# Interface edits in a nanobody designed against ribonuclease VapC

The target is ribonuclease VapC from Verrucomicrobiota.

Target sequence: MRFLPDVNVLFPLMVSRHAHRSAALEWFDGRNEGQVAICRLTKLGVLRLLCTPQIMGADVLTPKAAIEAFGALEDDERIVFAAEPEGVDDVLKRFVARCATTPNLWSDAYLAAFAKQAGLKLVSFDRGFAKFPGWEFIRLEG

Starting nanobody (VHH), numbered sequentially: QVQLVETGGGLVQPGGSLRLSCTASGFSSNVIFDTWYRQAPGKQRELVAVILVGLGSTNYTDSVRGRFTISRDNTKNMVYLQMNSLKPEDTAVYYCNVGDDESWGQGTQVTVSS

The two are predicted to dock like this:
């Protein structure tokens, strides 16, 4: 495992009409077997978006269909599930101690702490992860 | 309106092969994945295979893994299910779907019998 993509990188891989789809597909195409980690938080995040009418419109999925679609992503040879590493909670607490409250604070801080403790490069279209010190972050543009 | 047409079913002996085809018309550019389902008499419709549009990643129900292959021809907007090493328990009506539980075709009958 080398990379931990955020929900905003994973979700465009699954949806035909997304502003980030071309950039996400190009990034993912360059990955090798076992390099891309999905964690429980990012899996649940993608599943929630697939089932959210405001996000999906007419294409909104039932929970059953969302599990089926996500299962196809999980079976890609580049994808591997990463269990939560030890020490994430302590790192999370340190990360948020210096942050202002934002709507995505806790999920962003968790993913940054997860990536740090698992030795993974966090990948996202969002600039906000740069505020978490001491770990490598890749920002995609597109 | 998406309209789905399944073809390629038939009667085949155990160990045989069939290739199912699905054509979607009334086009929706929002399709994110294609599925094959099957329904045996007196049973609920069950997932057989799924493929993600664009990525090409696939998943299969355990009973068909290694025997069935889903694929897509994006230029023809067609989805296929290659079924090898067929068994009597594969006997069912097979349906394709584009992630919409409301749009179903007539299906195509597959019968595997000695």
């Amino acid at each position: 495992m080398r990379f931990l993509p955020d929900v905003n990188v994973l979700f465009p891989l699954m949806v035909s009409r997304h502003a980030h789809r071309s950039a996400a597909l190009e990034w993912f195409d360059g990955r090798n077997e076992g390099q891309v980690a999905i964690c429980r938080l990012t899996k649940l995040g993608v599943l929630r978006l697939l089932c959210t009418p405001q996000i999906m419109g007419a294409d909104v999925l039932t929970p059953k269909a969302a599990i089926e679609a996500f299962g196809a992503l999980e079976d890609d040879e580049r994808i591997v599930f990463a269990a939560e590493p030890e020490g994430v909670d302590d790192v999370l607490k340190r990360f948020v101690a210096r942050c202002a409250t934002t709507p995505n604070l806790w999920s962003d801080a968790y993913l940054a702490a997860f990536a740090k403790q698992a030795g993974l490069k966090l990948v996202s279209f969002d600039r906000g992860f740069a505020k978490f010190p001491g770990w490598e972050f890749i920002r995609l543009e597109g | 309106q998406v309209q789905l047409v399944e073809t390629g079913g038939g009667l085949v002996q155990p160990g045989g092969s069939l290739r199912l085809s699905c054509t979607a018309s009334g086009f929706s550019s929002n399709v994110i994945f294609d599925t094959w389902y099957r329904q045996a008499p007196g049973k609920q419709r069950e997932l057989v295979a799924v493929i993600l549009v664009g990525l090409g990643s696939t998943n299969y129900t355990d009973s068909v893994r290694g025997r069935f292959t889903i694929s897509r021809d994006n230029t023809k907007n067609m989805v296929y299910l290659q079924m090898n090493s067929l068994k009597p328990e594969d006997t069912a009506v097979y349906y394709c779907n584009v992630g919409d539980d409301e749009s179903w075709g007539q299906g195509t009958q597959v019968t595997v019998s000695s």

All structures here are computed, and every effect on binding is a prediction drawn from them, not a measurement.

(1) N30K+V31I+L52T+S57E lowers predicted affinity relative to the starting design, which remains the baseline. The edits add a positive charge to CDR1 and a negative one to CDR2. Neither design can be placed reliably on the target, so contacts cannot explain the difference.

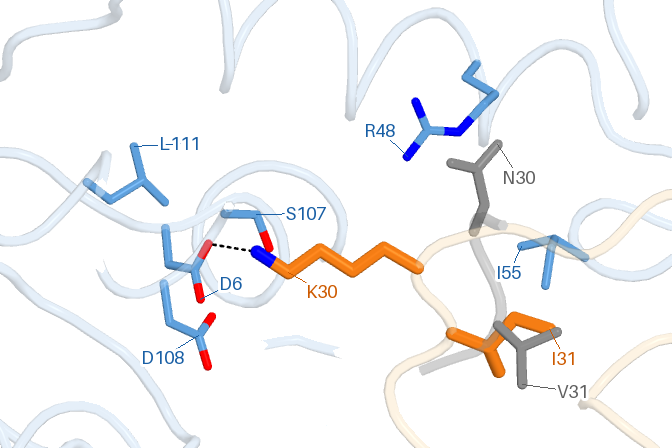
Binder edits N30K+V31I, with the old binder overlaid on the new pose, showing old side chains in gray, new ones in orange, and target residues including Asp6, Arg48, Ile55 and Asp108 in blue. Here and below, any dashes link polar atoms that lie close in one sampled model; the text counts only contacts that most of the models share.

(2) V53E+T58I is inferior by the score and is set aside. In CDR2, one hydrophobic side chain becomes acidic and one polar side chain becomes hydrophobic. The binding mode is still uncertain, leaving no structural basis for blaming either edit.

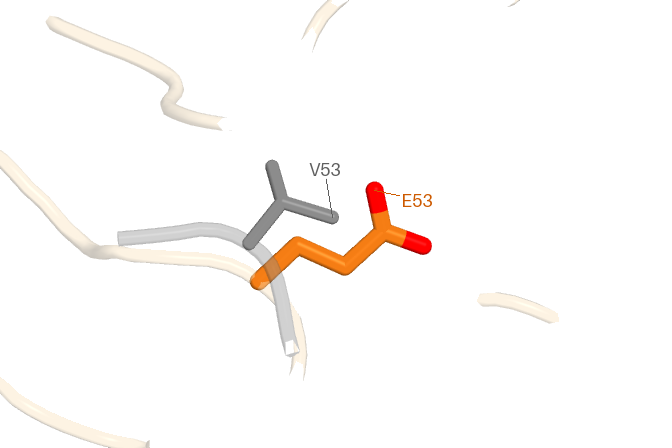
Binder edit V53E, with no target residue near enough to be drawn.

(3) G54R+S57G is predicted to be deleterious, and the baseline stands. CDR2 gains a long cationic side chain at one position and loses a hydroxyl at another, again without a dependable model of the complex to interpret.

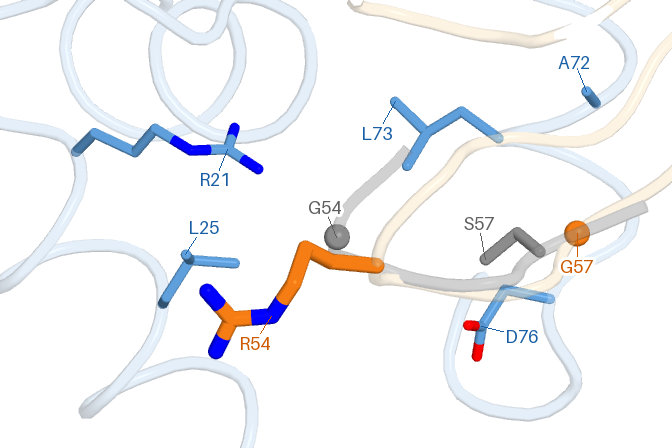
Binder edits G54R+S57G with target Arg21, Leu25, Ala72, Leu73 and Asp76.

(4) With D100G, predicted affinity rises, and the variant becomes the baseline. The nanobody now adopts a well-defined position, although its new Gly100 in CDR3 only grazes target Ala65. Because glycine adds so little contact, the benefit may come from removing a carboxylate that would be costly to bury, or from freeing the loop's backbone.

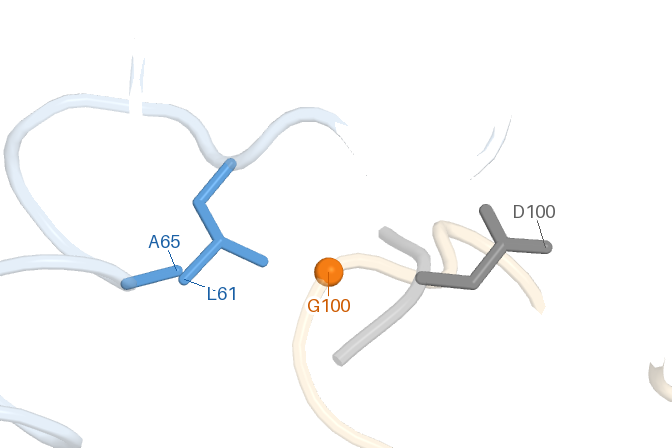
Binder edit D100G with target Leu61 and Ala65.

(5) S57T is expected to give a much weaker binder and is not kept. In the baseline, CDR2 Ser57 lies against target Asp76 and forms a hydrogen bond with it. With threonine, the placement of the whole nanobody becomes uncertain. Threonine retains the hydroxyl, so its branching close to the backbone is a possible cause.

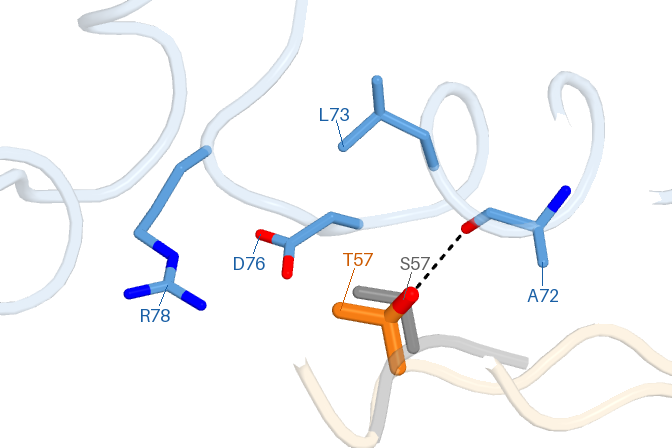
Binder edit S57T with target Ala72, Leu73, Asp76 and Arg78.

(6) S29G+G54Y is predicted to be beneficial, and both edits enter the baseline. In CDR2, Gly54 only brushes target Arg21, whereas Tyr54 rests against target Val15, Ser16 and Arg21. In CDR1, Ser29 has a backbone hydrogen bond to target Ser16, while Gly29 makes just a glancing contact with target Asp59. Binder Asn30 also rearranges, now packing against Ser16 instead of Asp59 and bonding to Asp59 through its backbone. The surface covered by the tyrosine ring plausibly contributes, but the two edits are not tested separately.

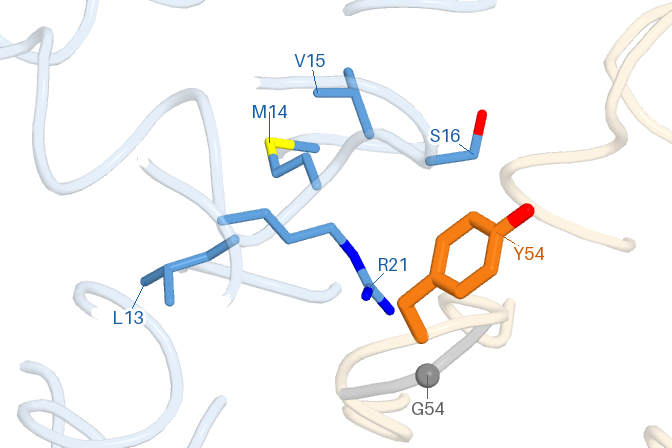
Binder edit G54Y with target Leu13, Met14, Val15, Ser16 and Arg21.

(7) For N30R+V50N, predicted affinity falls, so neither edit is retained. Arg30 in CDR1 keeps the backbone hydrogen bond to target Asp59 but leaves target Ser16 for Arg17, bringing two positive charges together. In CDR2, the packing of Val50 against target Glu68 and Ala72 gives way to a hydrogen bond from Asn50 to the Glu68 backbone. Charge repulsion, lost nonpolar contact with the helix, or both could account for the decline.

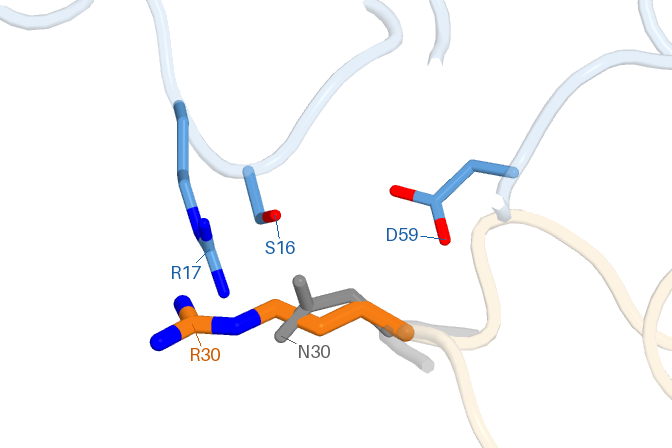
Binder edit N30R with target Ser16, Arg17 and Asp59.

(8) S57F is far inferior by the score, and the baseline is unchanged. Phenylalanine lacks the hydroxyl with which binder Ser57 can hydrogen-bond to target Asp76. The variant has no trustworthy docked arrangement, so what the ring does in this sequence background cannot be read from contacts.

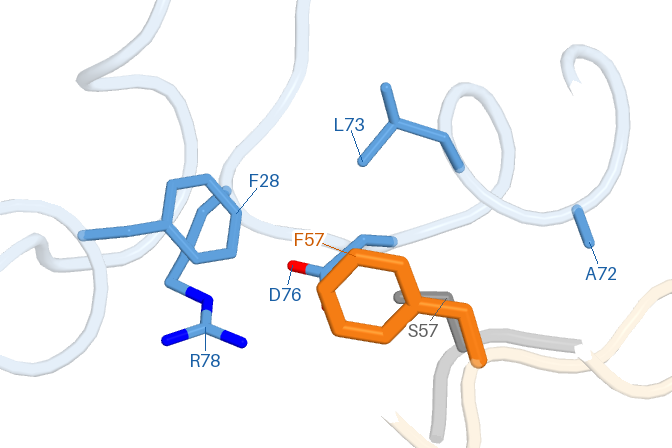
Binder edit S57F with target Phe28, Ala72, Leu73, Asp76 and Arg78.

(9) L52E+Y54Q+N59S is predicted to be strongly deleterious and is discarded. All three CDR2 positions engage the target in the baseline: Leu52 sits among Met14, Ala69, Ala72 and Leu73, Tyr54 covers Val15, Ser16 and Arg21, and Asn59 lies along Gly71, Ala72 and Asp75. After the edits, no binding mode is well supported. Putting a carboxylate on the nonpolar patch occupied by leucine is a likely liability, though the other edits may share the cost.

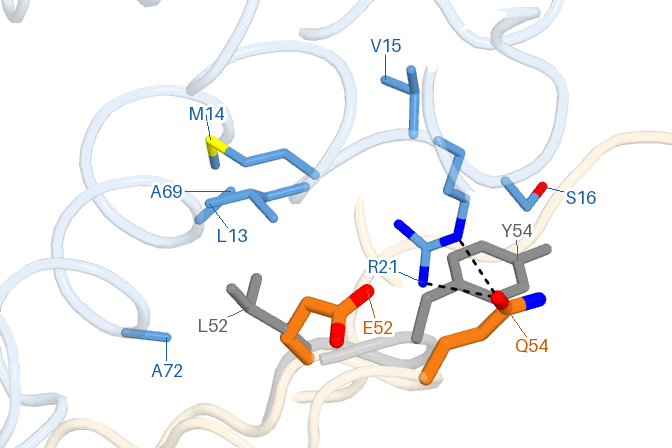
Binder edits L52E+Y54Q with target residues including Met14, Val15, Arg21, Ala69 and Ala72.

(10) G29F+N30E+Y54S is predicted to be roughly neutral and is not carried forward. Binder Ser54 replaces the tyrosine's packing with a hydrogen bond to the backbone of target Leu13, and binder Ser57 stops packing against target Asp76. In CDR1, Phe29 only skims target Ala58 and Asp59. Binder Glu30 hydrogen-bonds to target Ser16 and forms a salt bridge with target Arg17, keeping the backbone bond to Asp59 while approaching that residue's negative charge. The polar gains may offset the lost packing and the repulsion.

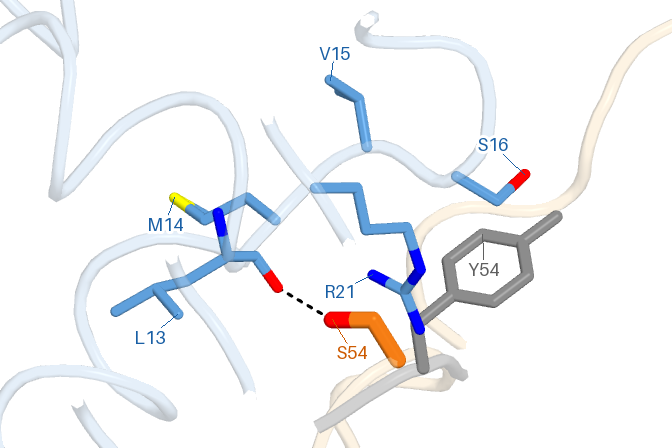
Binder edit Y54S with target Leu13, Met14, Val15, Ser16 and Arg21.

(11) With G29D+I32V+Y54V+S57L, predicted affinity falls sharply, and the baseline holds. The edits shorten binder Ile32, which contacts target Leu61, remove the Tyr54 ring, and eliminate the Ser57 hydroxyl near target Asp76. They also put an acid at binder position 29, which lies near target Asp59 in the baseline. Any of these could matter, but the modelled complex is too uncertain to distinguish them.

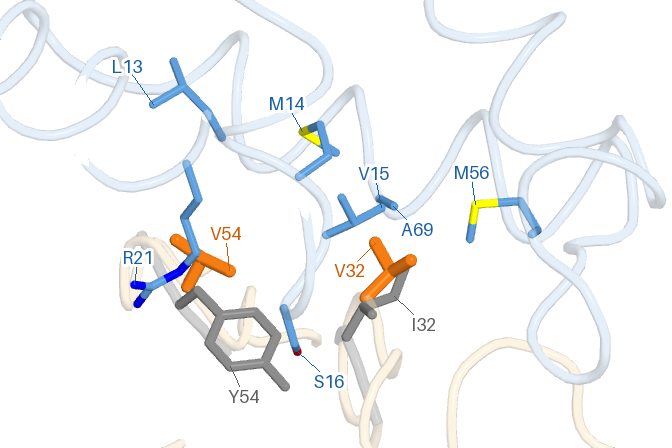
Binder edits I32V+Y54V with target residues including Val15, Ser16, Arg21, Met56 and Ala69.

(12) The V50T+Y54N+N59D variant is expected to be a weaker binder and is dropped. In CDR2, Thr50 keeps contact with target Ala72 but not Glu68, and Asn54 exchanges aromatic packing for a hydrogen bond to the backbone of target Val15. The binder's new Asp59 packs as the asparagine does, but brings a negative charge beside target Asp75. Elsewhere, binder Phe33 replaces framework Leu47 against Glu68, and binder Ile32 reaches target Met56. Reduced CDR2 packing and repulsion between the acids are both reasonable explanations.

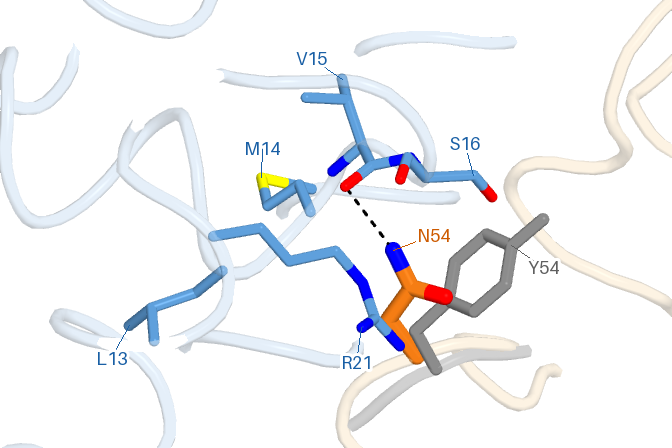
Binder edit Y54N with target Leu13, Met14, Val15, Ser16 and Arg21.

(13) F33V+S57F+G99N+D101V is superior by the score and becomes the baseline. Binder Phe57 gives up the serine's hydrogen bond but nestles against target Phe28, Ala72, Leu73 and Asp76, a largely nonpolar surface suited to a ring. In CDR1, the smaller Val33 retains target Leu61 and Ala69 and releases Ala65. In CDR3, Asn99 turns a marginal contact with Leu61 into packing and hydrogen-bonds to the backbone of target Asp59, while position 101 has no persistent contact before or after. Binder Asn30 engages Asp59 more fully and Ile32 gains target Met56, whereas binder Val50 and Leu55 lose Ala72 and Phe28, respectively. Since S57F alone fares so poorly in variant 8, its effect appears to depend on the accompanying edits, though the contacts do not reveal which.

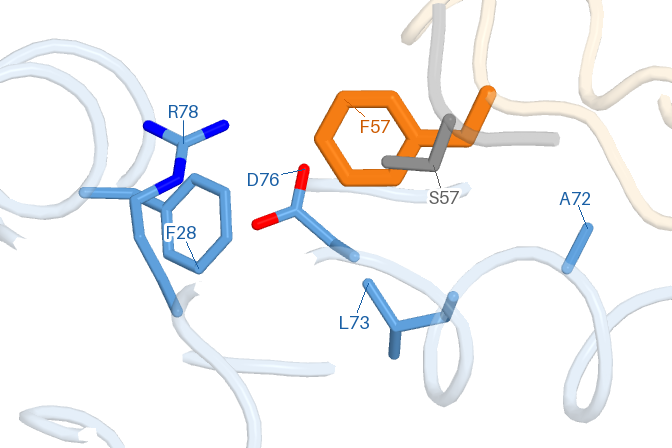
Binder edit S57F, shown with target Phe28, Ala72, Leu73, Asp76 and Arg78.

(14) N30I+V31I+D34M, all in CDR1, raises predicted affinity and is adopted into the baseline. Ile30 loses the asparagine's side-chain hydrogen bonds and packing with target Ser16 and Asp59, keeps the backbone bond to Asp59, and leans on target Arg17 without adding a charge. Binder positions 31 and 34 have no lasting target contact in either design. Binder Tyr54 gains packing with target Leu13 and Arg21 but loses a backbone hydrogen bond to the latter, and binder Leu55 reaches target Leu25. Meanwhile, binder Leu52 leaves target Leu73, and Asn99 loses its bond to Asp59. The added packing may outweigh the lost hydrogen bonds, but no single edit can be credited.

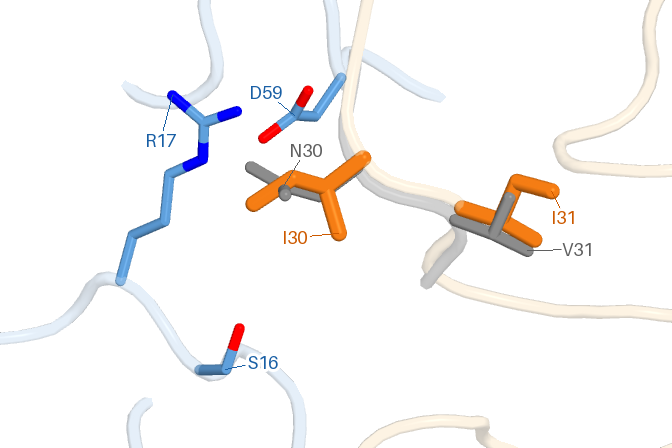
Binder edits N30I+V31I with target Ser16, Arg17 and Asp59.

(15) V33W+N59L is expected to yield a far weaker binder and is rejected. In the baseline, CDR1 Val33 fits against target Leu61 and Ala69, while CDR2 Asn59 hydrogen-bonds to the backbone of target Gly71 and contacts Ala72 and Asp75. The variant cannot be positioned with confidence. Tryptophan may be too large for its site, and leucine cannot supply the asparagine's hydrogen bond, but their separate effects are unknown.

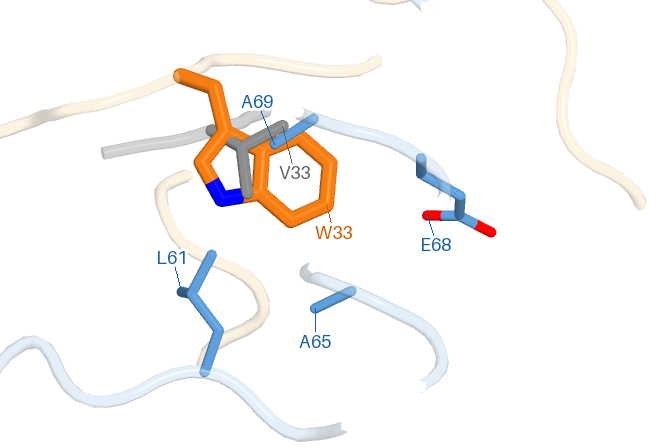
Binder edit V33W with target Leu61, Ala65, Glu68 and Ala69.

The best design overall is variant 14, which carries S29G+N30I+V31I+F33V+D34M+G54Y+S57F+G99N+D100G+D101V. Its predicted affinity is far above that of the starting nanobody, and its interface is modelled with confidence.

Final sequence: QVQLVETGGGLVQPGGSLRLSCTASGFSGIIIVMTWYRQAPGKQRELVAVILVYLGFTNYTDSVRGRFTISRDNTKNMVYLQMNSLKPEDTAVYYCNVNGVESWGQGTQVTVSS

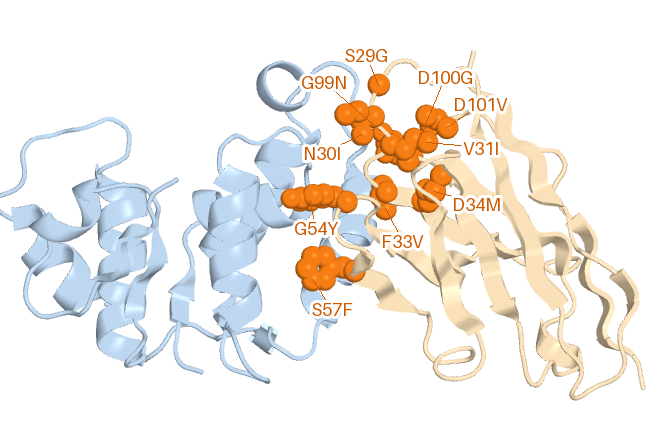
The whole final complex, with the target in pale blue, the binder in pale orange, and side chains that differ from the start as orange spheres.

Against this target, the predictions favor a mostly hydrophobic CDR2. Binder Leu52 covers target Met14, Ala69 and Ala72, Leu55 meets target Leu13 and Leu25, and Val50 rests on target Glu68. Binder Tyr54 spans target Leu13, Val15, Ser16 and Arg21, although serine is tolerated there alongside G29F+N30E. Binder Phe57 occupies the patch around target Phe28 and Leu73, but is favored only in combination with other edits. At binder position 59, the preference is for a neutral amide that can bond to the backbone of target Gly71.

In CDR1, the predictions favor aliphatic side chains: Ile30 against target Arg17, Ile32 against target Met56, Asp59 and Leu61, and Val33 against target Leu61 and Ala69. In CDR3, Asn99 also meets Leu61, and glycine is preferred to aspartate at position 100, the only gain traced to a single edit. The unedited framework completes the interface, with Tyr37 on target Lys64 and Glu68, Leu47 on Glu68, and Arg65 in a salt bridge with target Asp75.

The predictions argue against a positive charge at binder position 30 near target Arg17, an acid at binder position 59 near target Asp75, polar replacements for Val50 or Leu52, and Trp33 paired with Leu59, although each of these lessons comes from combined edits. They also caution against changing binder Ser57 alone, since both threonine and phenylalanine sharply lower predicted affinity when introduced by themselves.